The target is a DUF86 domain-containing protein from Gammaproteobacteria.

Target sequence: MNTDDLGNNYEPYVLALLEQLEQHISGLDELTDCILTRPLTFNERSAAERSLQVIVESAIGCSKHYLKAINKPVPSEARATIERLYEILALTSTDINDMRGAVGMRNAIIHDYLNLDWKKLEKILRTRKYKQVENYSKTILEKLLKL

Starting minibinder: MPRLDRFGGVRISREAARELRRLLRRIRAGEASEADYERVAELIVGLPPQEQIRILATAFLKRGLSISQYSRLKRVLRRAEKRLAQ

Computed backbone of the complex, before any changes:
Amino acid sequence: MNTDDLGNNYEPYVLALLEQLEQHISGLDELTDCILTRPLTFNERSAAERSLQVIVESAIGCSKHYLKAINKPVPSEARATIERLYEILALTSTDINDMRGAVGMRNAIIHDYLNLDWKKLEKILRTRKYKQVENYSKTILEKLLKL
Amino acid sequence: MPRLDRFGGVRISREAARELRRLLRRIRAGEASEADYERVAELIVGLPPQEQIRILATAFLKRGLSISQYSRLKRVLRRAEKRLAQ
């Protein structure tokens, strides 16, 4: 066979995404520890924004991979993609409203950077709400490996 | 020839697989010592790097390790690899 057939083997994708999640979640944990004792610097806030964007994009990406893997249509909108998985998989471990908020946050970072409200992002860090995105992605990745 | 088992799609001896599962339960529960982490590294350090990665990913995704436990295992494994290379 002369093809690089990875159609039914999701392991390389899952491993790559895990590496990315580990880096960004660990960074967010460190920044959250800092924010409990002092304000973040400009560079630290920029790092938090990037990491928050990346982990949400990763969640959207693995969701699209899962829908493709089970031969379901992939919605064009990120919110619809996430919602479709909650419906299909009957997900209960992560509140769907947390993921809806995560997509909204990602959209604000991308499209409204001049009006980005750091106080909202700071609250996400202090309450560790980004952990919900991690939990969602781990669930999808685990289900991908079971196919 | 020792009997083989699978962990995360990686073939290792049955004894190693059983010990690995036991140690990972202790790590997940927050009951593991540094020696427990080092023992996990000892069990897998002789495997090709890609197989080591698969075992760590399985520990994280299927055995429920936290990010910090996963990261600590990776650091301990990296140290064990350096000792082996000397």

All structures and binding effects described here are computed, not measured.

Q: Binder R54, on helix 3, forms a salt bridge with target E11, while I67, on helix 4, rests against target E22, I25 and E134. Is R54N with I67K likely to strengthen binding?

A: No, it probably weakens it greatly, and the starting design remains the current lead. No reliable binding arrangement emerges. Asparagine cannot keep the salt bridge, and lysine may sit poorly against the target's nonpolar I25.

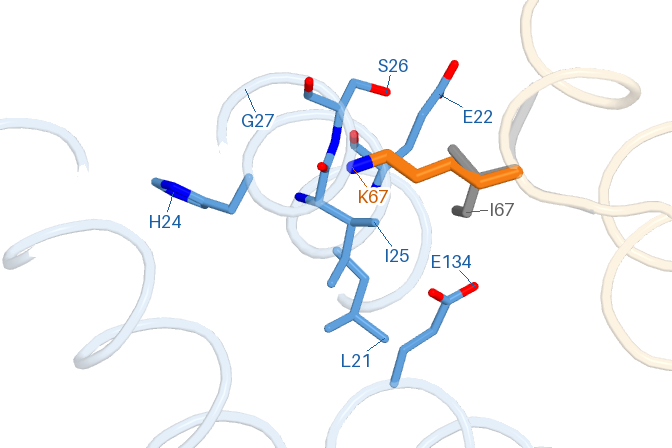
I67K overlaid near target E22, I25 and E134, with the old side chain gray, the new one orange and target residues blue. Dashes in these pictures mark polar contacts in a single prediction; the description keeps to bonds found in a majority of the models.

Q: Binder L61, on helix 3, touches target L18. On helix 4, S71 hydrogen-bonds to target E22 and K74 forms a salt bridge with it. Is it correct to say that the L61W, S71N, K74R candidate outperforms the current lead?

A: Incorrect; it is predicted to underperform badly, with no clear placement on the target. Tryptophan may be too bulky, and the other changes alter the reach of both polar partners of target E22.

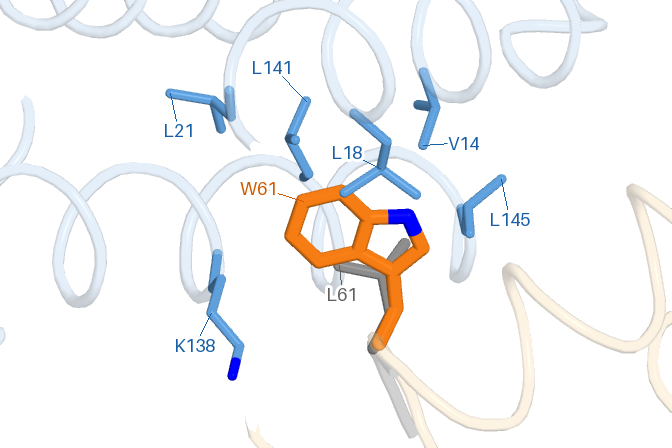
L61W overlaid among target L18, K138 and L141.

Q: Binder I53, on helix 3, touches target L15, the backbone of loop residue L65 hydrogen-bonds to target K138, and I67 lies against target I25. Should I expect I53W, L65D and I67R to leave binding intact, or change it?

A: Expect it to change, much for the worse. The new contacts are uncertain, but adding a large ring and trading two nonpolar side chains for charges could spoil the fit.

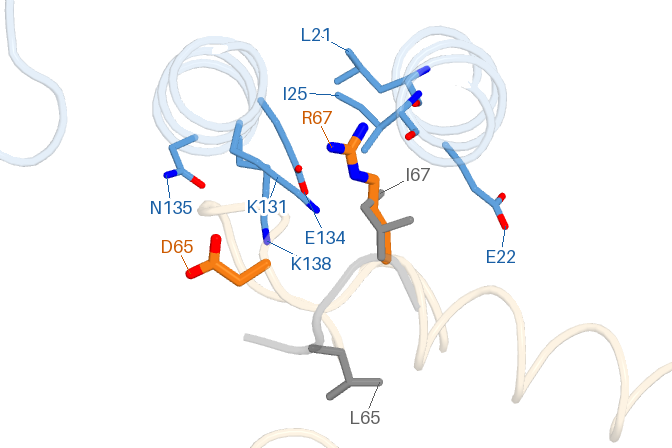
I67R and L65D overlaid near target I25, E134 and K138.

Q: On binder helix 3, F60 contacts target L18 and K138, and L61 shares the L18 contact. Does the F60E, L61K candidate retain less affinity than the current lead?

A: Yes, it is predicted to retain far less, and its position on the target is unresolved. Covering a leucine with charged groups probably costs them their water with little in return.

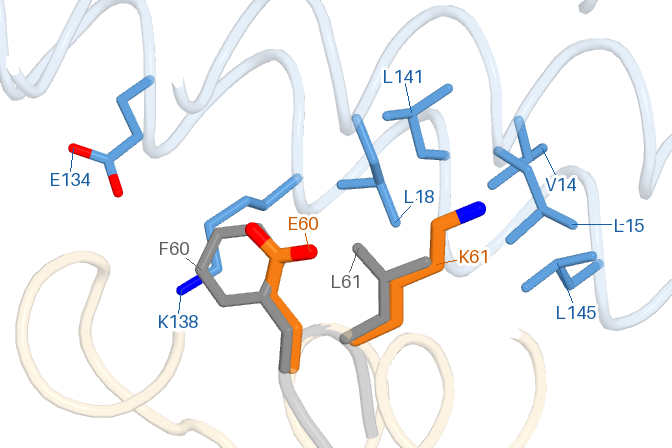
L61K and F60E overlaid around target L18 and K138.

Q: Binder F60 leans on target L18 and K138, and I67 on target E22, I25 and E134. Is F60Y with I67H likely to strengthen binding?

A: No, it probably weakens it sharply. The model finds no convincing complex. Both changes bring polar atoms to nonpolar positions, where they may lack hydrogen-bond partners.

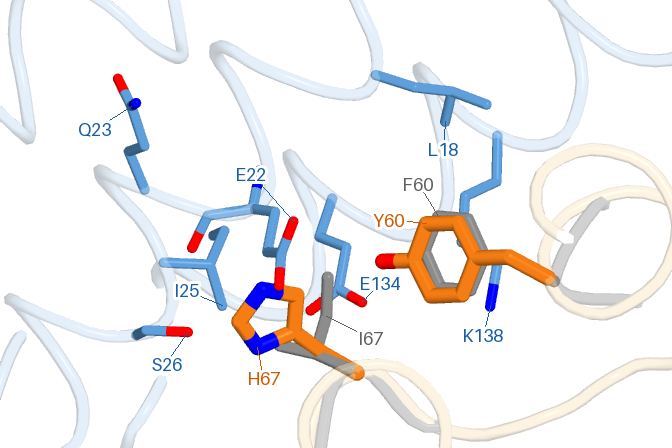
I67H and F60Y overlaid near target L18, E22 and I25.

Q: Binder L4, on strand 1, has no lasting target contact, whereas I67 meets target E22, I25 and E134. Is it correct to say that the L4F, I67F candidate outperforms the current lead?

A: Incorrect; it is predicted to underperform. There are no dependable contacts to explain why, and either phenylalanine, or the pairing, could be responsible.

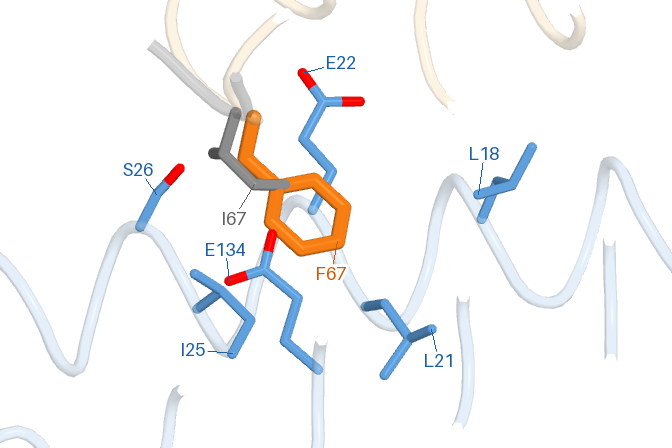
I67F beside target L18, L21, E22 and I25.

Q: On binder helix 3, A57 grazes target L15 and L18, while L61 sits against that same L18. Should I expect A57L with L61M to leave binding intact, or change it?

A: Expect a change for the worse, with the bound arrangement in doubt. Both positions stay nonpolar, so shape is the likelier problem: leucine may crowd alanine's small space, or flexible methionine may fit less snugly.

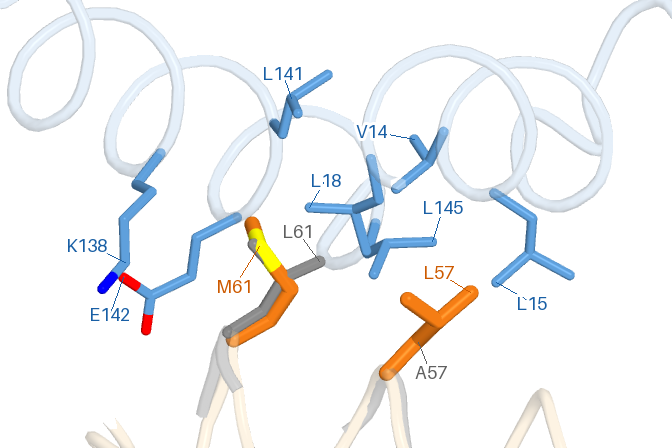
L61M and A57L overlaid near target L15, L18 and L141.

Q: Binder L65 bonds through its backbone to target K138, I67 touches target I25, and K74 pairs with target E22. Does the L65F, I67S, K74A candidate retain less affinity than the current lead?

A: Yes, far less in the model, which cannot place it reliably. Serine offers little nonpolar surface and alanine cannot form a salt bridge, so both losses may contribute.

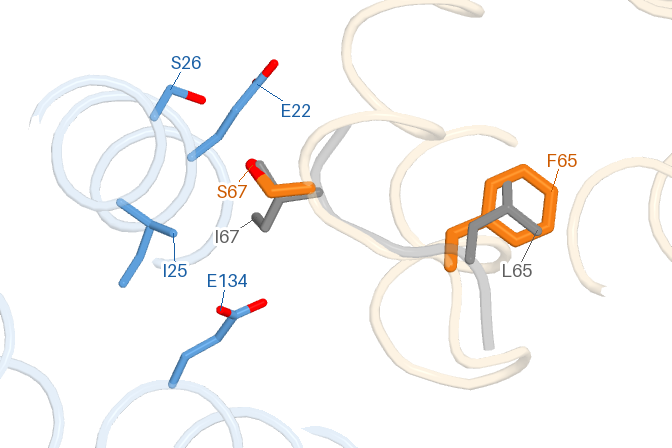
I67S and L65F overlaid near target E22, I25 and E134.

Q: Binder L61 contacts target L18, and S71 hydrogen-bonds to target E22. Is L61E with S71I likely to strengthen binding?

A: No, it probably weakens it severely. No trustworthy contacts emerge, but the chemistry looks mismatched at both sites: an acid faces a leucine, and a hydrocarbon replaces the hydroxyl that served a glutamate.

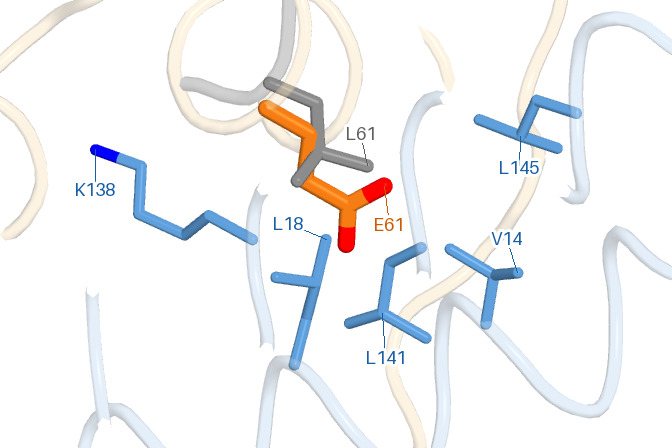
L61E overlaid among target V14, L18 and L141.

Q: Binder I53 rests on target L15, and I67 on target E22, I25 and E134. Is it correct to say that the I53Y, I67Y candidate outperforms the current lead?

A: Incorrect; its predicted binding is far poorer and its docking unclear. Tyrosine's length or its hydroxyl may be hard to accommodate at either site.

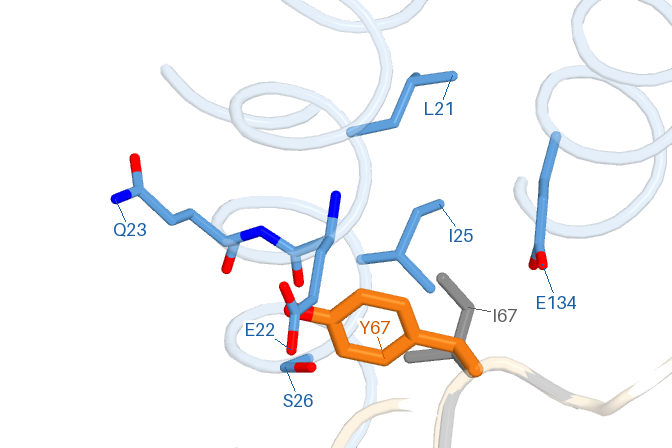
I67Y overlaid near target L21, I25 and E134.

Q: Binder E34, on helix 2, makes no consistent target contact, while I67 and K74 both engage target E22. Should I expect E34D, I67L and K74A to leave binding intact, or change it?

A: Expect it to worsen. The complex is too uncertain to read, though losing the lysine's salt bridge is a plausible cause. Leucine's different branching could also matter.

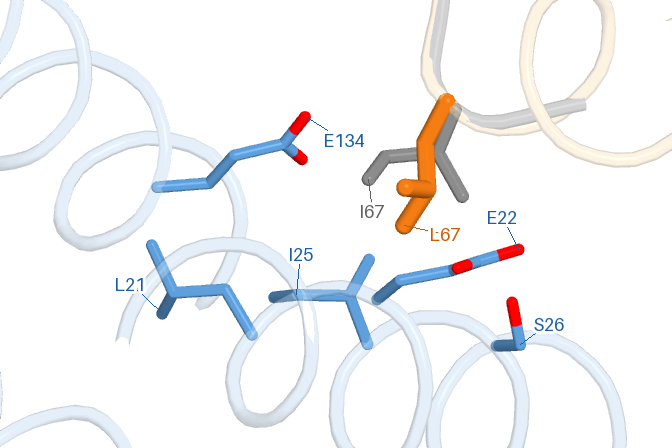
I67L overlaid beside target E22, I25 and E134.

Q: Binder I53 touches target L15, F60 touches target L18 and K138, and I67 touches target E22, I25 and E134. Does the I53A, F60L, I67F candidate retain less affinity than the current lead?

A: No, it is predicted to hold far more, and it becomes the current lead. A53 only brushes target L15, while L60 keeps target L18 and K138. F67 retains the isoleucine's partners and adds target L18, L21 and K138. Elsewhere, binder R6 gains a contact with target N2.

The ring plausibly fills the space between target helices more fully. Yet I67F loses when paired with L4F, so the smaller residues at 53 and 60 may help it settle. No single change can take the credit.

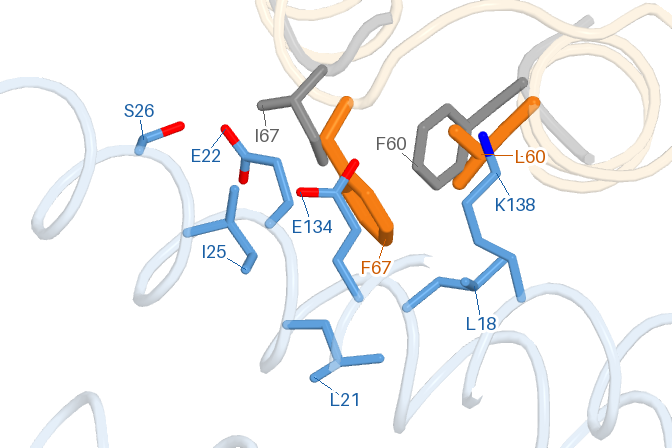
I67F and F60L against target L18, L21, I25 and K138.

Q: Binder R54 pairs with target E11, and L61 now contacts target L18, K138 and L141. Is R54Y with L61Y likely to strengthen binding?

A: No, it probably weakens it greatly, leaving no well-defined complex. Tyrosine lacks the charge for the salt bridge at 54 and may be too large or polar at 61.

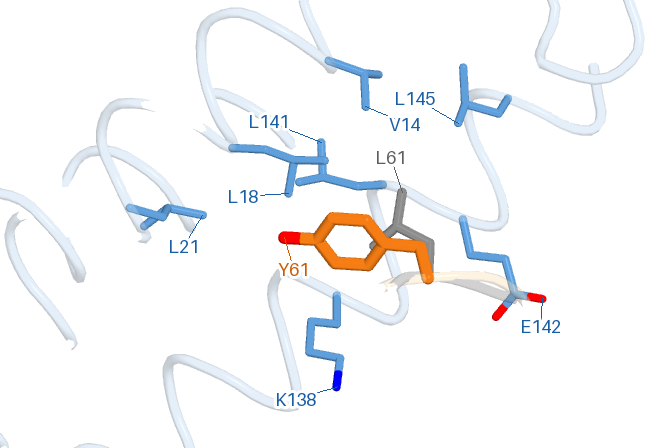
L61Y overlaid among target L18, K138 and L141.

Q: Binder G9, in a loop, skims target D5, while L60 lies against target L18 and K138. Is it correct to say that the G9Y, L60E candidate outperforms the current lead?

A: Incorrect; it is predicted to fall far short, with no settled placement. Glutamate could in principle pair with the lysine, but probably suits the neighboring leucine poorly. Replacing glycine may also strain the loop.

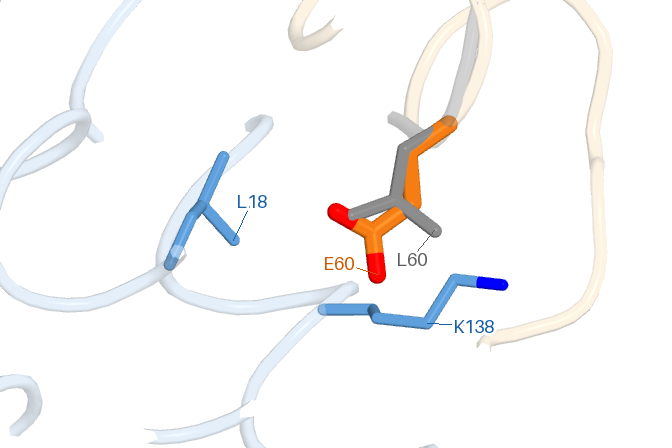
L60E overlaid beside target L18 and K138.

Q: Binder R54 bridges to target E11, L60 touches target L18 and K138, and the L65 backbone bonds to that lysine. Should I expect R54K, L60Q and L65W to leave binding intact, or change it?

A: Expect a large change for the worse. The new contacts cannot be assigned. Lysine keeps the charge at 54 but has less reach, glutamine makes 60 polar, and tryptophan might disturb the loop.

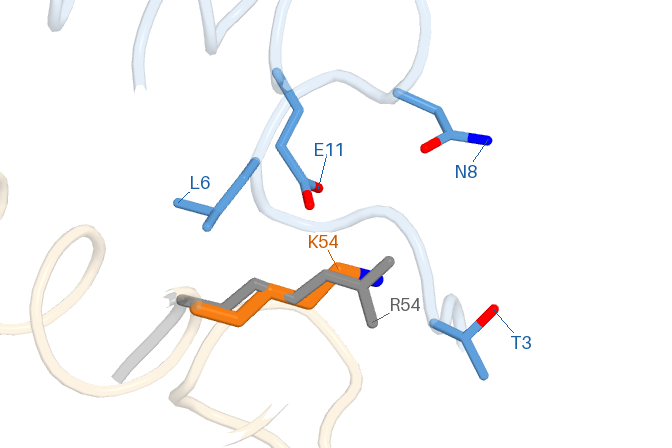
R54K overlaid near target N8 and E11.

Q: Binder L61 meets target L18, K138 and L141, and F67 covers a patch including target L21 and I25. Does the L61P, F67R candidate retain less affinity than the current lead?

A: Yes, its computed affinity is far lower, and no credible arrangement appears. Proline probably distorts helix 3, while arginine brings charge onto nonpolar surface.

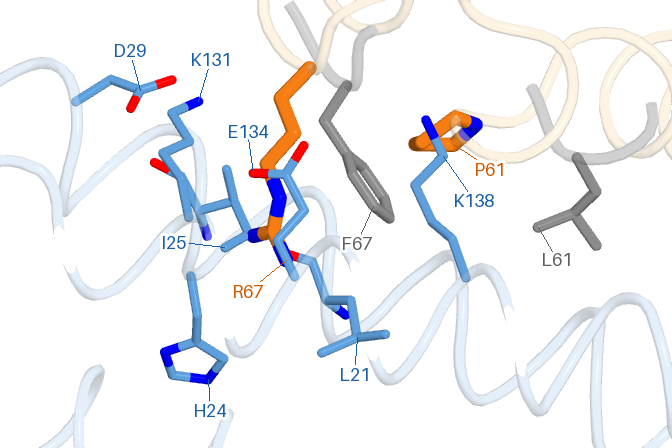
F67R and L61P overlaid near target L21, I25 and K138.

Q: Binder R6, on strand 1, touches target N2, F67 lies over target L21 and I25, and K74 forms salt bridges with target E19 and E22. Are R6S, F67Y and K74R together likely to strengthen binding?

A: No, they probably weaken it a great deal. Without a dependable structure the cause stays open, although burying tyrosine's hydroxyl could be costly even where a plain ring fits.

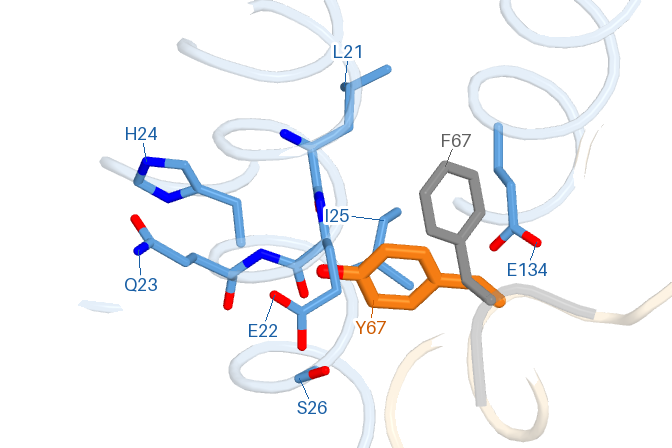
F67Y overlaid among target L21, E22, I25 and E134.

Q: Neither binder D5, on strand 1, nor binder T58, on helix 3, touches the target consistently. Is it correct to say that the D5E, T58V candidate outperforms the current lead?

A: Correct; it is predicted to bind better and becomes the current lead. Binder E5 still has no regular partner, while V58 lightly touches target L145. Binder R54 gains contact with L145 too, and R6 loses target N2. Swapping threonine's hydroxyl for a methyl may suit the nearby leucine, but the two changes are not tested apart.

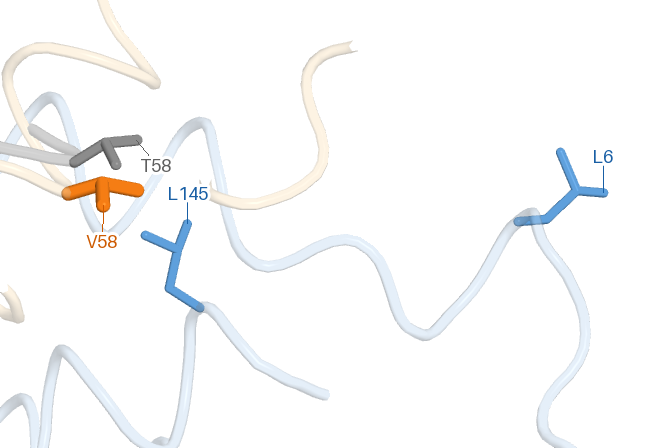
T58V near target L6 and L145.

Q: Binder L60 contacts target L18 and K138, and K74 pairs with target E22. Should I expect L60F with K74A to leave binding intact, or change it?

A: Expect it to become much worse, with no clear bound position. Alanine cannot make the salt bridge, and restoring a ring at 60 may crowd binder F67.

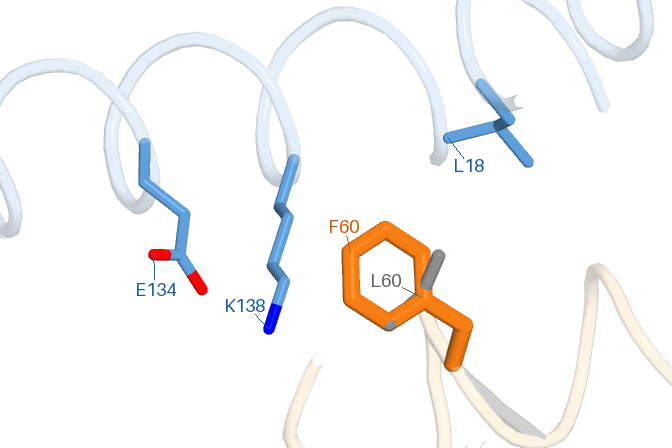
L60F overlaid near target L18, E134 and K138.

The best design carries D5E, I53A, T58V, F60L and I67F. Its interface is modelled with confidence, and it is predicted to bind far better than the start.

Final sequence: MPRLERFGGVRISREAARELRRLLRRIRAGEASEADYERVAELIVGLPPQEQARILAVALLKRGLSFSQYSRLKRVLRRAEKRLAQ

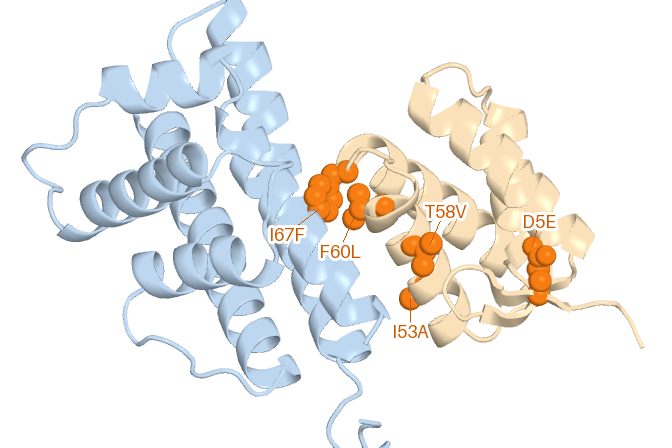
The final complex, with the target pale blue, the binder pale orange and side chains that differ from the start as orange spheres.

The predictions favor a nonpolar center fitted around target L18. Binder L60 and L61 cover that leucine and target K138, with L61 extending to target L141 and E142. Phenylalanine at 67 reaches across target L18, L21, E22, I25, E134 and K138, and is favored in company with L60 and a small A53 against target L15. Valine at 58 may help near target L145.

Around this center, the predictions favor keeping the polar contacts: arginine at 54 for target E11, the L65 backbone for target K138, and serine at 71 and lysine at 74 for target E22, which binder Y70 also touches.

They disfavor candidates with charged or polar side chains at 60, 61 or 67, tyrosine included, large rings at 53 or 61, proline in helix 3, or lost salt bridges. Because every candidate combines changes, these preferences for individual positions remain inferences.